Mutations of a helical minibinder directed at Staphylococcus aureus NrdI

The target was NrdI of Staphylococcus aureus, a flavodoxin-like protein associated with ribonucleotide reductase. The site consisted mostly of loops and presented aromatic side chains beside a pair of asparagines.

Target sequence: MKIIYFSFTGNVRRFIKRTELENTLEITAENCMEPVHEPFIIVTGTIGFGEVPEPVQSFLEVNHQYIRGVAASGNRNWGLNFAKAGRTISEEYNVPLLMKFELHGKNKDVIEFKNKVGNFNENHGREKVQSY

Starting binder, 92 residues: MSKKERKREAEREAKALMFEYQRITDNISAEVMDEGIPLDDVLASSKKKLKQIKKLLKKILKHPAISEERKEFHKQSYKHYKKVVKKLEKLA

Predicted complex (target, then binder):
Amino acid sequence: MKIIYFSFTGNVRRFIKRTELENTLEITAENCMEPVHEPFIIVTGTIGFGEVPEPVQSFLEVNHQYIRGVAASGNRNWGLNFAKAGRTISEEYNVPLLMKFELHGKNKDVIEFKNKVGNFNENHGREKVQSY
Amino acid sequence: MSKKERKREAEREAKALMFEYQRITDNISAEVMDEGIPLDDVLASSKKKLKQIKKLLKKILKHPAISEERKEFHKQSYKHYKKVVKKLEKLA
Repeated sequence: MKIIYFSFTGNVRRFIKRTELENTLEITAENCMEPVHEPFIIVTGTIGFGEVPEPVQSFLEVNHQYIRGVAASGNRNWGLNFAKAGRTISEEYNVPLLMKFELHGKNKDVIEFKNKVGNFNENHGREKVQSY
Repeated sequence: MSKKERKREAEREAKALMFEYQRITDNISAEVMDEGIPLDDVLASSKKKLKQIKKLLKKILKHPAISEERKEFHKQSYKHYKKVVKKLEKLA
């Protein structure tokens, strides 16, 4: 499963590096309009009072047919807006919100994310086999 | 510059102030939760960042394009980070 991520403050980048997942792509202002042509999970930070970052919005306009899930980072000091970008994407594109985590995440959050990605790949694989 | 253009510029300025405030406060919180950074270094960095967000708070509180609700949020957020720095001082 491809992991597409956006890092506002470097925290999401640090989280993804700690997962040691290899099939990853960071969204930048330079690549946010590029098609990816394969299924992906998006991991994003939250901006302001719960907004989806603009580069992430641009990326999903081009690639929305391939999104399969979302995880979001935030700061608990934002209260009700903590990691709200994840819920917004989940509702807009009808995909599961896999998890929320704080900033660069604790070790348990890294482990949980890797497990959820692994389970997601396993479930998709069985569905494809059944379709044949 | 038209009234519409002045309003858009004020809204961009307001957004930029709140983005920079968030960037700094997110970094304080991230450093505090990072067990790999020596506590004295977290304290020194957080003291500098607290001064920076105090200056940003003053600009946020005066800004005509920022709602009273969002101004109040930043006041409470600053009080929280002041307490964080005080706790770090006791531990260091």

All structures and changes in binding described here were computed predictions, not measurements.

On the binder's first helix, Phe19 lay against target Phe8 and Ile47, binder Gln22 and Asp26 made hydrogen bonds, and Met33 covered target Leu103 to Gly105. Just beyond, binder Asp34 paired with target Arg14. On the third helix, Arg70, Phe73 and His74 met target Phe49, while binder His80 and Tyr81 bonded to target Asn77. Each mutant was made from, and compared with, the best design so far.

Mutant p.Ala30Val showed greatly diminished predicted binding. Binder Ala30 had rested against target Leu103, and with valine the binder could not be placed reliably. A β-branched side chain may have been too bulky there, and valine is also less suited to a helix.

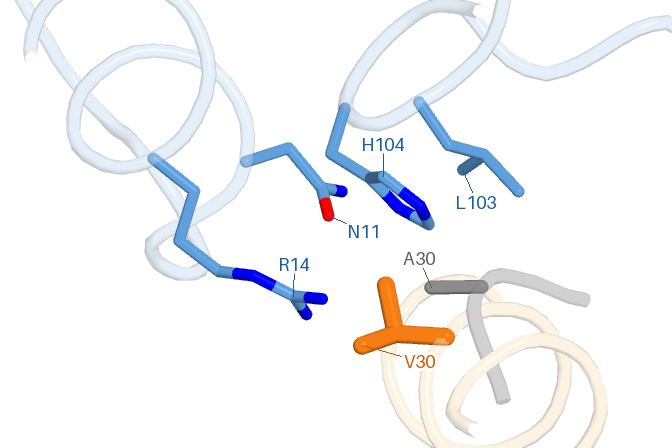
Binder p.Ala30Val, with the old side chain in gray, the new one in orange, and target Asn11, Arg14, Leu103 and His104 in blue. Here and below, any dashes link polar atoms that lie close in one sampled model; the text counts only contacts that most of the models share.

The combination of p.Phe19His, p.Asn27Phe, p.Glu35Asp and p.Arg70Lys gave roughly unchanged predicted affinity and was not retained. Binder His19 still met target Phe8 and Ile47, and binder Lys70 still met target Phe49. Binder Phe27 only grazed target Thr9, and position 35 had no stable contact, so the interface was largely conserved.

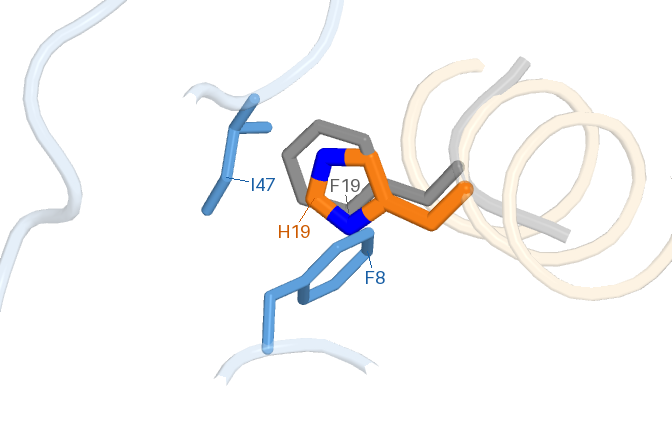
Binder p.Phe19His beside target Phe8 and Ile47.

For p.Phe19His with p.Asn27Phe, the computed verdict was worsened binding. Binder His19 kept the partners of the original ring, and Phe27 settled against target Thr9, which asparagine had only brushed. Binder Met33 exchanged target Leu103 for Glu102, a less hydrophobic neighbor, which may have contributed to the loss.

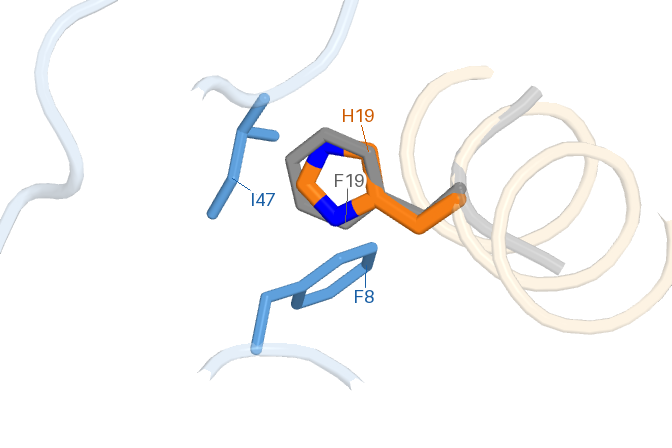
Target Phe8 and Ile47 around binder p.Phe19His.

Alone, p.Arg70Lys was judged neutral for predicted binding and was not kept. Both residues offer a long aliphatic stem ending in a positive charge, and both lay against target Phe49. The guanidinium group therefore seemed dispensable.

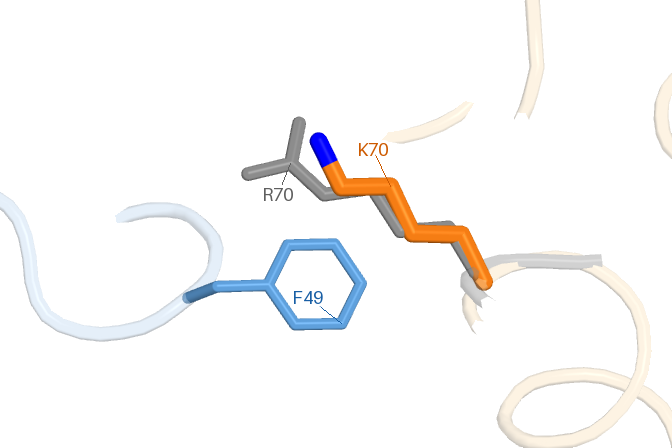
Binder p.Arg70Lys beside target Phe49.

With p.Arg23Leu, p.Ser29Asp, p.Ala44Lys and p.Lys87Arg, engagement of the target was expected to be roughly preserved, and the starting design stood. Binder Asp29 hydrogen-bonded to target Asn75 and Asn77, which serine had scarcely reached. Binder Leu23 kept the contact with target Thr9, and positions 44 and 87 stayed out of the interface. The new bonds may have been offset by losses elsewhere, including the salt bridge from binder Asp34 to target Arg14 and the bond from binder Tyr81 to target Asn75.

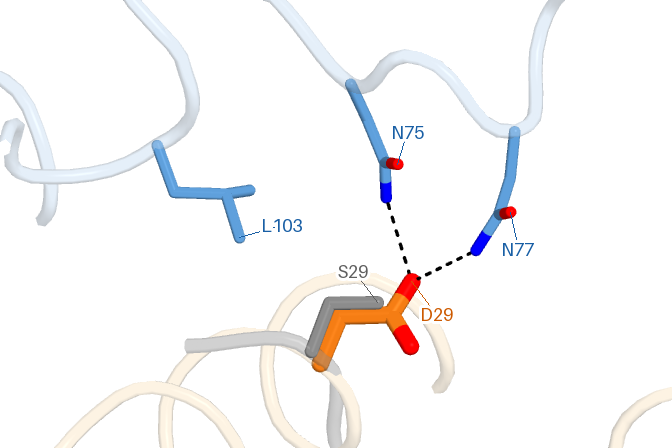
Binder p.Ser29Asp with target Asn75, Asn77 and Leu103.

Mutant p.Gln22Val was modelled as a compromised binder. Glutamine had lain against target Phe8 and Trp78 while hydrogen-bonding to the backbone of target Thr46 and Gly48. Of these partners, valine retained only Trp78. Its short, nonpolar side chain could not replace the amide's bonds to the loop, which probably explained the loss.

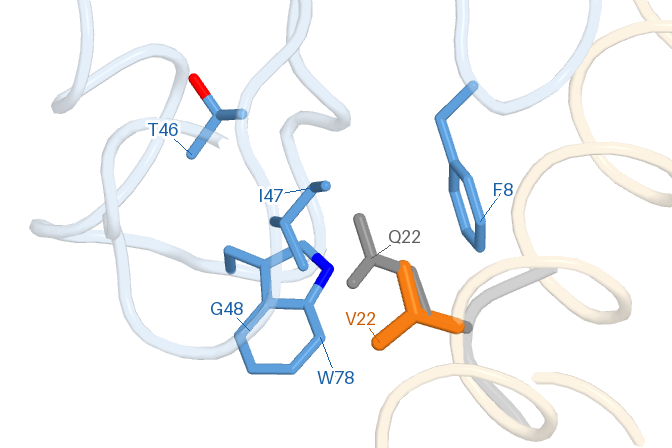
Binder p.Gln22Val among target Phe8, Thr46, Ile47, Gly48 and Trp78.

Mutant p.Phe19His with p.Arg70Lys had diminished predicted binding. Both positions kept their contacts, but binder Met33 again moved from target Leu103 to Glu102. Since binder Lys70 alone had been neutral, His19 appeared unfavorable in this setting, although its own contacts did not show why.

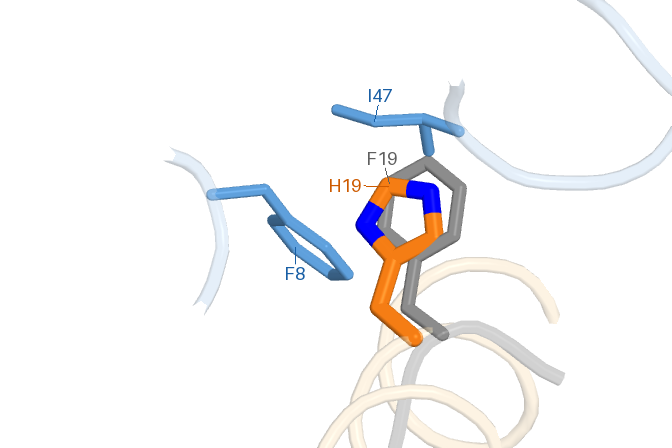
The binder's p.Phe19His mutation, with target Phe8 and Ile47.

The combination of p.Phe19His, p.Asn27Phe, p.Arg70Lys and p.His74Phe gave a gain in predicted affinity and became the best design so far. Binder His74 had touched only target Phe49, whereas Phe74 reached target Trp78 too. Binder His19 and Lys70 kept the earlier contacts, and Phe27 made no lasting one. A more hydrophobic ring against two target aromatics was the likeliest explanation, since the same three companions had been neutral with p.Glu35Asp. However, p.His74Phe was never tested alone, so the gain belonged to the set.

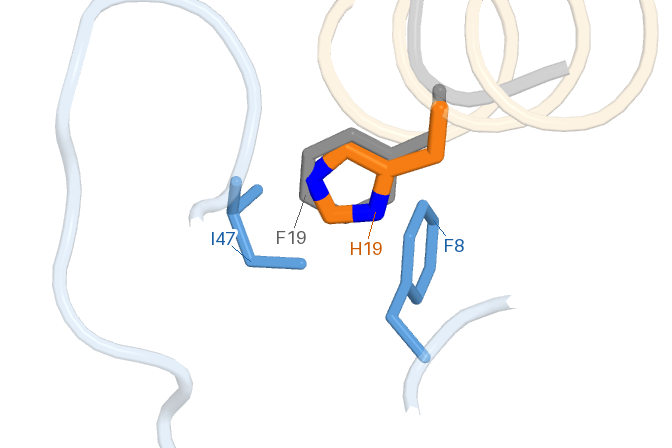
Close view of binder p.Phe19His and target Phe8 and Ile47.

For p.Ile28Met with p.Ala92Gln, computed binding worsened. Neither position contacted the target steadily, before or after. Binder His19 lost target Phe8 and binder Asp26 lost target Leu103, suggesting an indirect shift of the first helix, but the cause remained unclear.

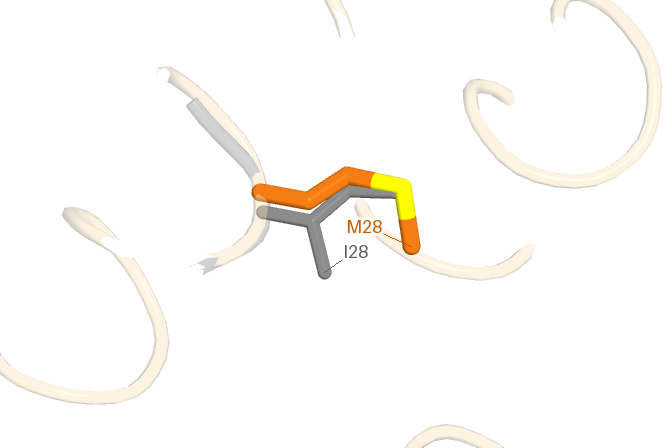
Binder p.Ile28Met, with no target residue near enough to be drawn.

The p.Met18Trp mutation was judged slightly beneficial for predicted binding and was carried forward. Methionine had scarcely reached target Phe49, whereas tryptophan lay against it. The broad indole probably covered more of this aromatic ring, complementing the binder's third-helix residues already around it.

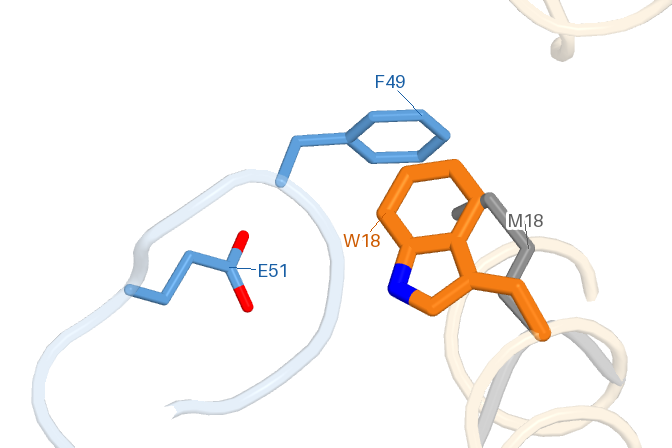
Binder p.Met18Trp beside target Phe49 and Glu51.

With p.Asp26Tyr and p.Ala30Ser, engagement was expected to be severely impaired, and no reliable complex was obtained. Binder Asp26 had hydrogen-bonded to target Thr9 and Asn75 while touching Leu103, and binder Ala30 had sat close to target Asn11, Leu103 and His104. Tyrosine plausibly disrupted a compact polar site, but position 30 had already appeared sensitive, so either mutation could have been responsible.

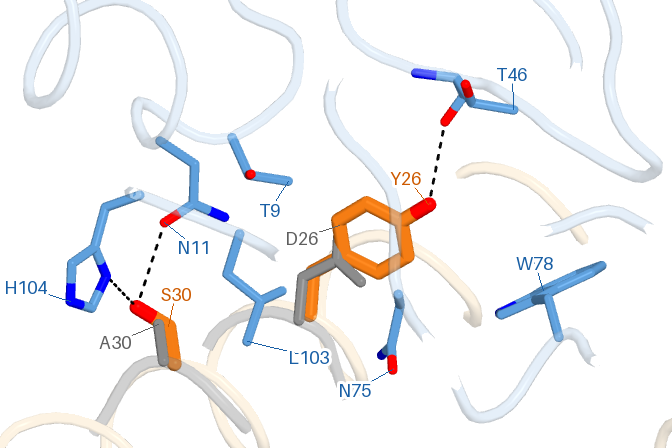
Binder p.Asp26Tyr and p.Ala30Ser among target Thr9, Asn11, Asn75, Leu103 and His104.

The mutant carrying p.Tyr21Trp and p.Ser29Glu was modelled as a poorer binder. Neither aromatic residue at position 21 made stable target contact. Binder Ser29 had bonded to target Asn75, whereas the longer glutamate bonded to target Asn77 instead. Losing the Asn75 bond may have mattered, although this mutant did not separate the two mutations.

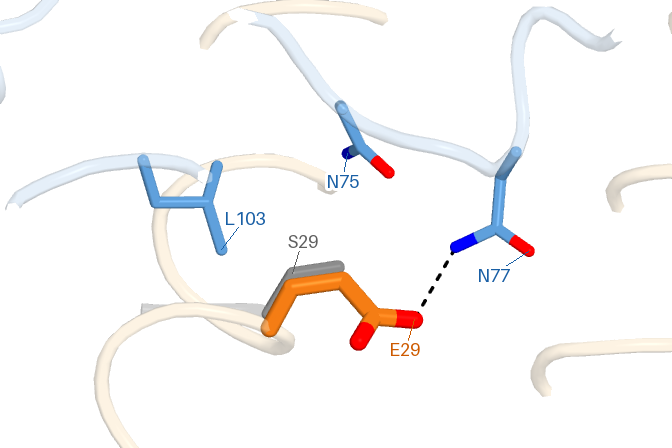
Binder p.Ser29Glu with target Asn75, Asn77 and Leu103.

The mutant combining p.His19Arg, p.Ser29Asp, p.Asp34Glu and p.Leu91Lys roughly preserved predicted binding and was not retained. Binder Arg19 kept target Phe8 and Ile47 and added a salt bridge to target Glu51. Binder Asp29 bonded to target Asn77 as well as Asn75, binder Glu34 maintained the pairing with target Arg14, and position 91 remained outside the interface. Binder Tyr81, however, lost its bond to target Asn75 and its packing against Asn77, perhaps cancelling the additions.

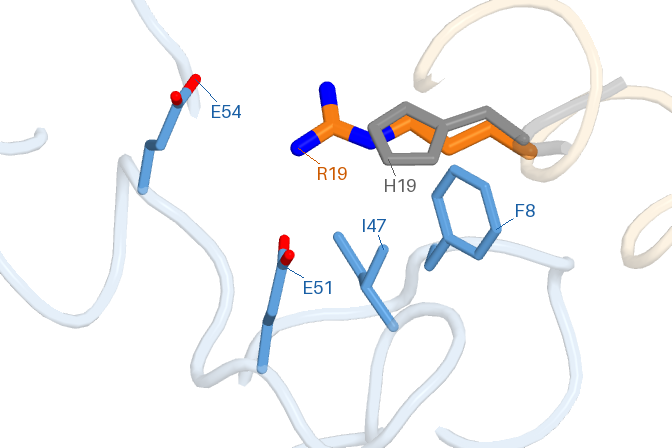
Binder p.His19Arg with target Phe8, Ile47, Glu51 and Glu54.

The p.Phe73Leu mutation gave a large loss of predicted affinity. Phenylalanine had spanned target Phe49, Asn77 and Trp78, whereas leucine reached only Phe49. Binder Gln22 also lost target Trp78, and binder Ser29 its bond to target Asn75, and new contacts from binder Trp18 and Tyr21 did not compensate. Hydrophobicity alone thus seemed insufficient, and the larger, flat ring probably helped seat both helices on the target.

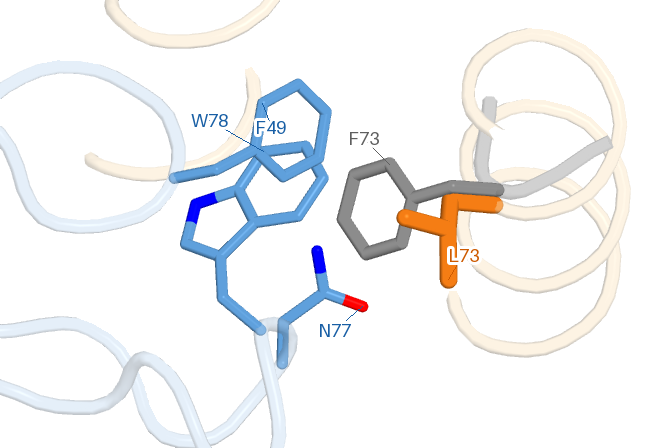
Binder p.Phe73Leu beside target Phe49, Asn77 and Trp78.

For p.Ser29Asn, the computed verdict was weaker binding. Asparagine kept serine's bond to target Asn75 and added contact with target Leu103, but binder Tyr81 lost its bond to target Asn75 and its packing against Asn77. The larger side chain may have crowded this polar network. Aspartate had been accompanied by similar losses without a net penalty, possibly because its second bond or its companion mutations made up the difference.

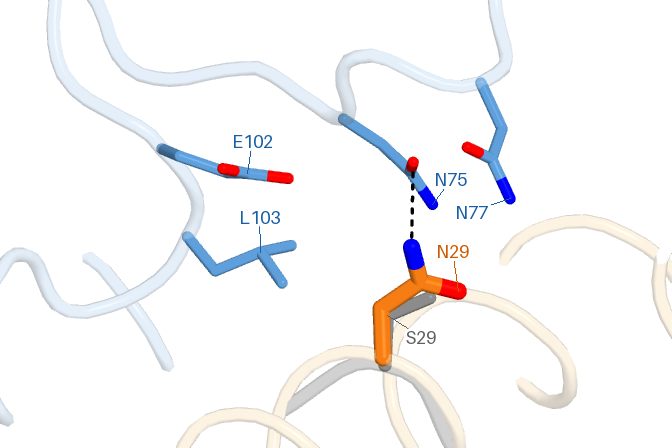
Binder p.Ser29Asn among target Asn75, Asn77, Glu102 and Leu103.

The pair p.Tyr21Trp and p.Asp40Ser was judged beneficial for predicted binding and became the best design so far. Binder Trp21 lightly brushed target Trp78, where tyrosine had made no lasting contact, and position 40 on the second helix stayed clear of the target. So small a change in contacts did not readily explain the gain, and neither mutation was isolated. The result did suggest that glutamate at position 29 had been the liability in the earlier mutant containing Trp21.

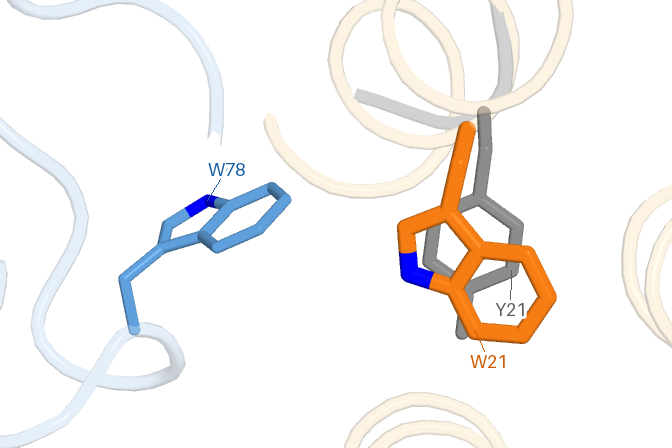
Binder p.Tyr21Trp beside target Trp78.

With p.Trp18Glu, p.His19Phe, p.Lys70Arg and p.Phe74His, engagement of the target was expected to be impaired. Binder Glu18 hardly reached target Phe49, which tryptophan had covered, and binder His74 kept Phe49 but lost target Trp78. Binder Phe19 met target Phe8 but not Ile47, while binder Arg70 lay against Phe49 as lysine had. Thinner hydrophobic cover of the target's aromatic patch was a plausible cause, although the four contributions could not be separated.

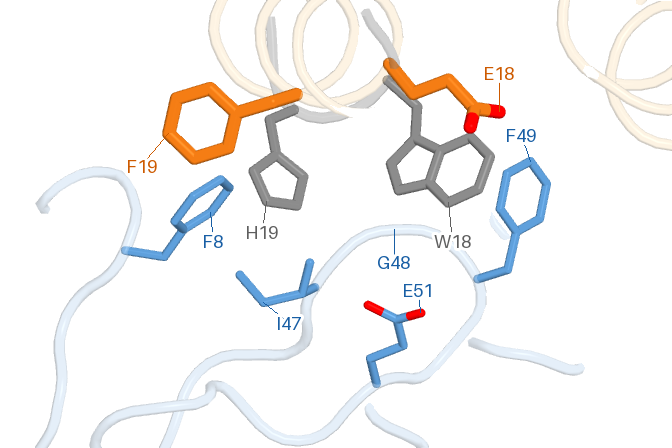
Binder p.His19Phe and p.Trp18Glu with target Phe8, Ile47, Gly48, Phe49 and Glu51.

The best design overall was the one obtained by adding p.Tyr21Trp and p.Asp40Ser, and it also carried p.Met18Trp, p.Phe19His, p.Asn27Phe, p.Arg70Lys and p.His74Phe. Its predicted binding was far better than that of the starting design, and its interface was modelled with confidence.

Final binder: MSKKERKREAEREAKALWHEWQRITDFISAEVMDEGIPLSDVLASSKKKLKQIKKLLKKILKHPAISEEKKEFFKQSYKHYKKVVKKLEKLA

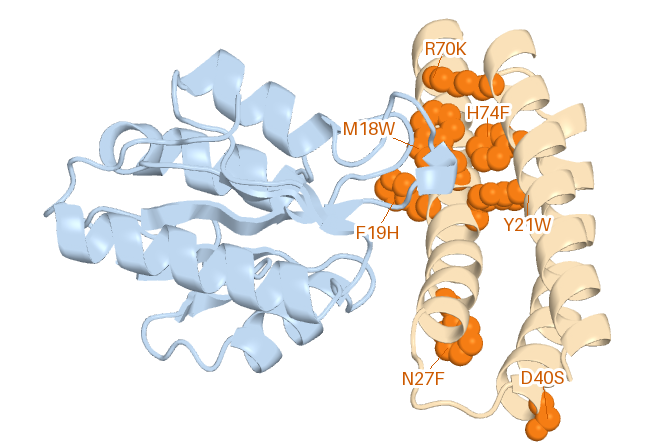
The whole final complex, with the target in pale blue, the binder in pale orange, and side chains that differ from the starting design as orange spheres.

Taken together, the predictions favored a binder that surrounded target Phe49 and Trp78 with aromatic side chains. Binder Phe73 had the clearest support, Trp18 added a slight benefit, and Phe74 and Trp21 each belonged to an improved combination. Binder position 70 accepted either lysine or arginine. At binder position 19, phenylalanine, histidine and arginine could all cover target Phe8 and Ile47, and histidine was never shown to be an advantage in itself.

Beside that patch, the predictions favored closely fitted polar groups: binder Gln22 for the backbone of target Thr46 and Gly48, Asp26 for target Thr9 and Asn75, and a small Ser29 sharing target Asn75 with binder Tyr81. Binder Ser77 and His80 met target Asn77. Farther along, the preferred design kept binder Ala30 small, laid Met33 over target Leu103 to Lys106, and held an acidic residue at position 34 opposite target Arg14. The predictions argued against valine at binder positions 22 or 30, leucine at 73, asparagine and probably glutamate at 29, and tyrosine at 26 combined with serine at 30. Extra hydrogen bonds or salt bridges brought no predicted gain in mutants that also lost existing ones.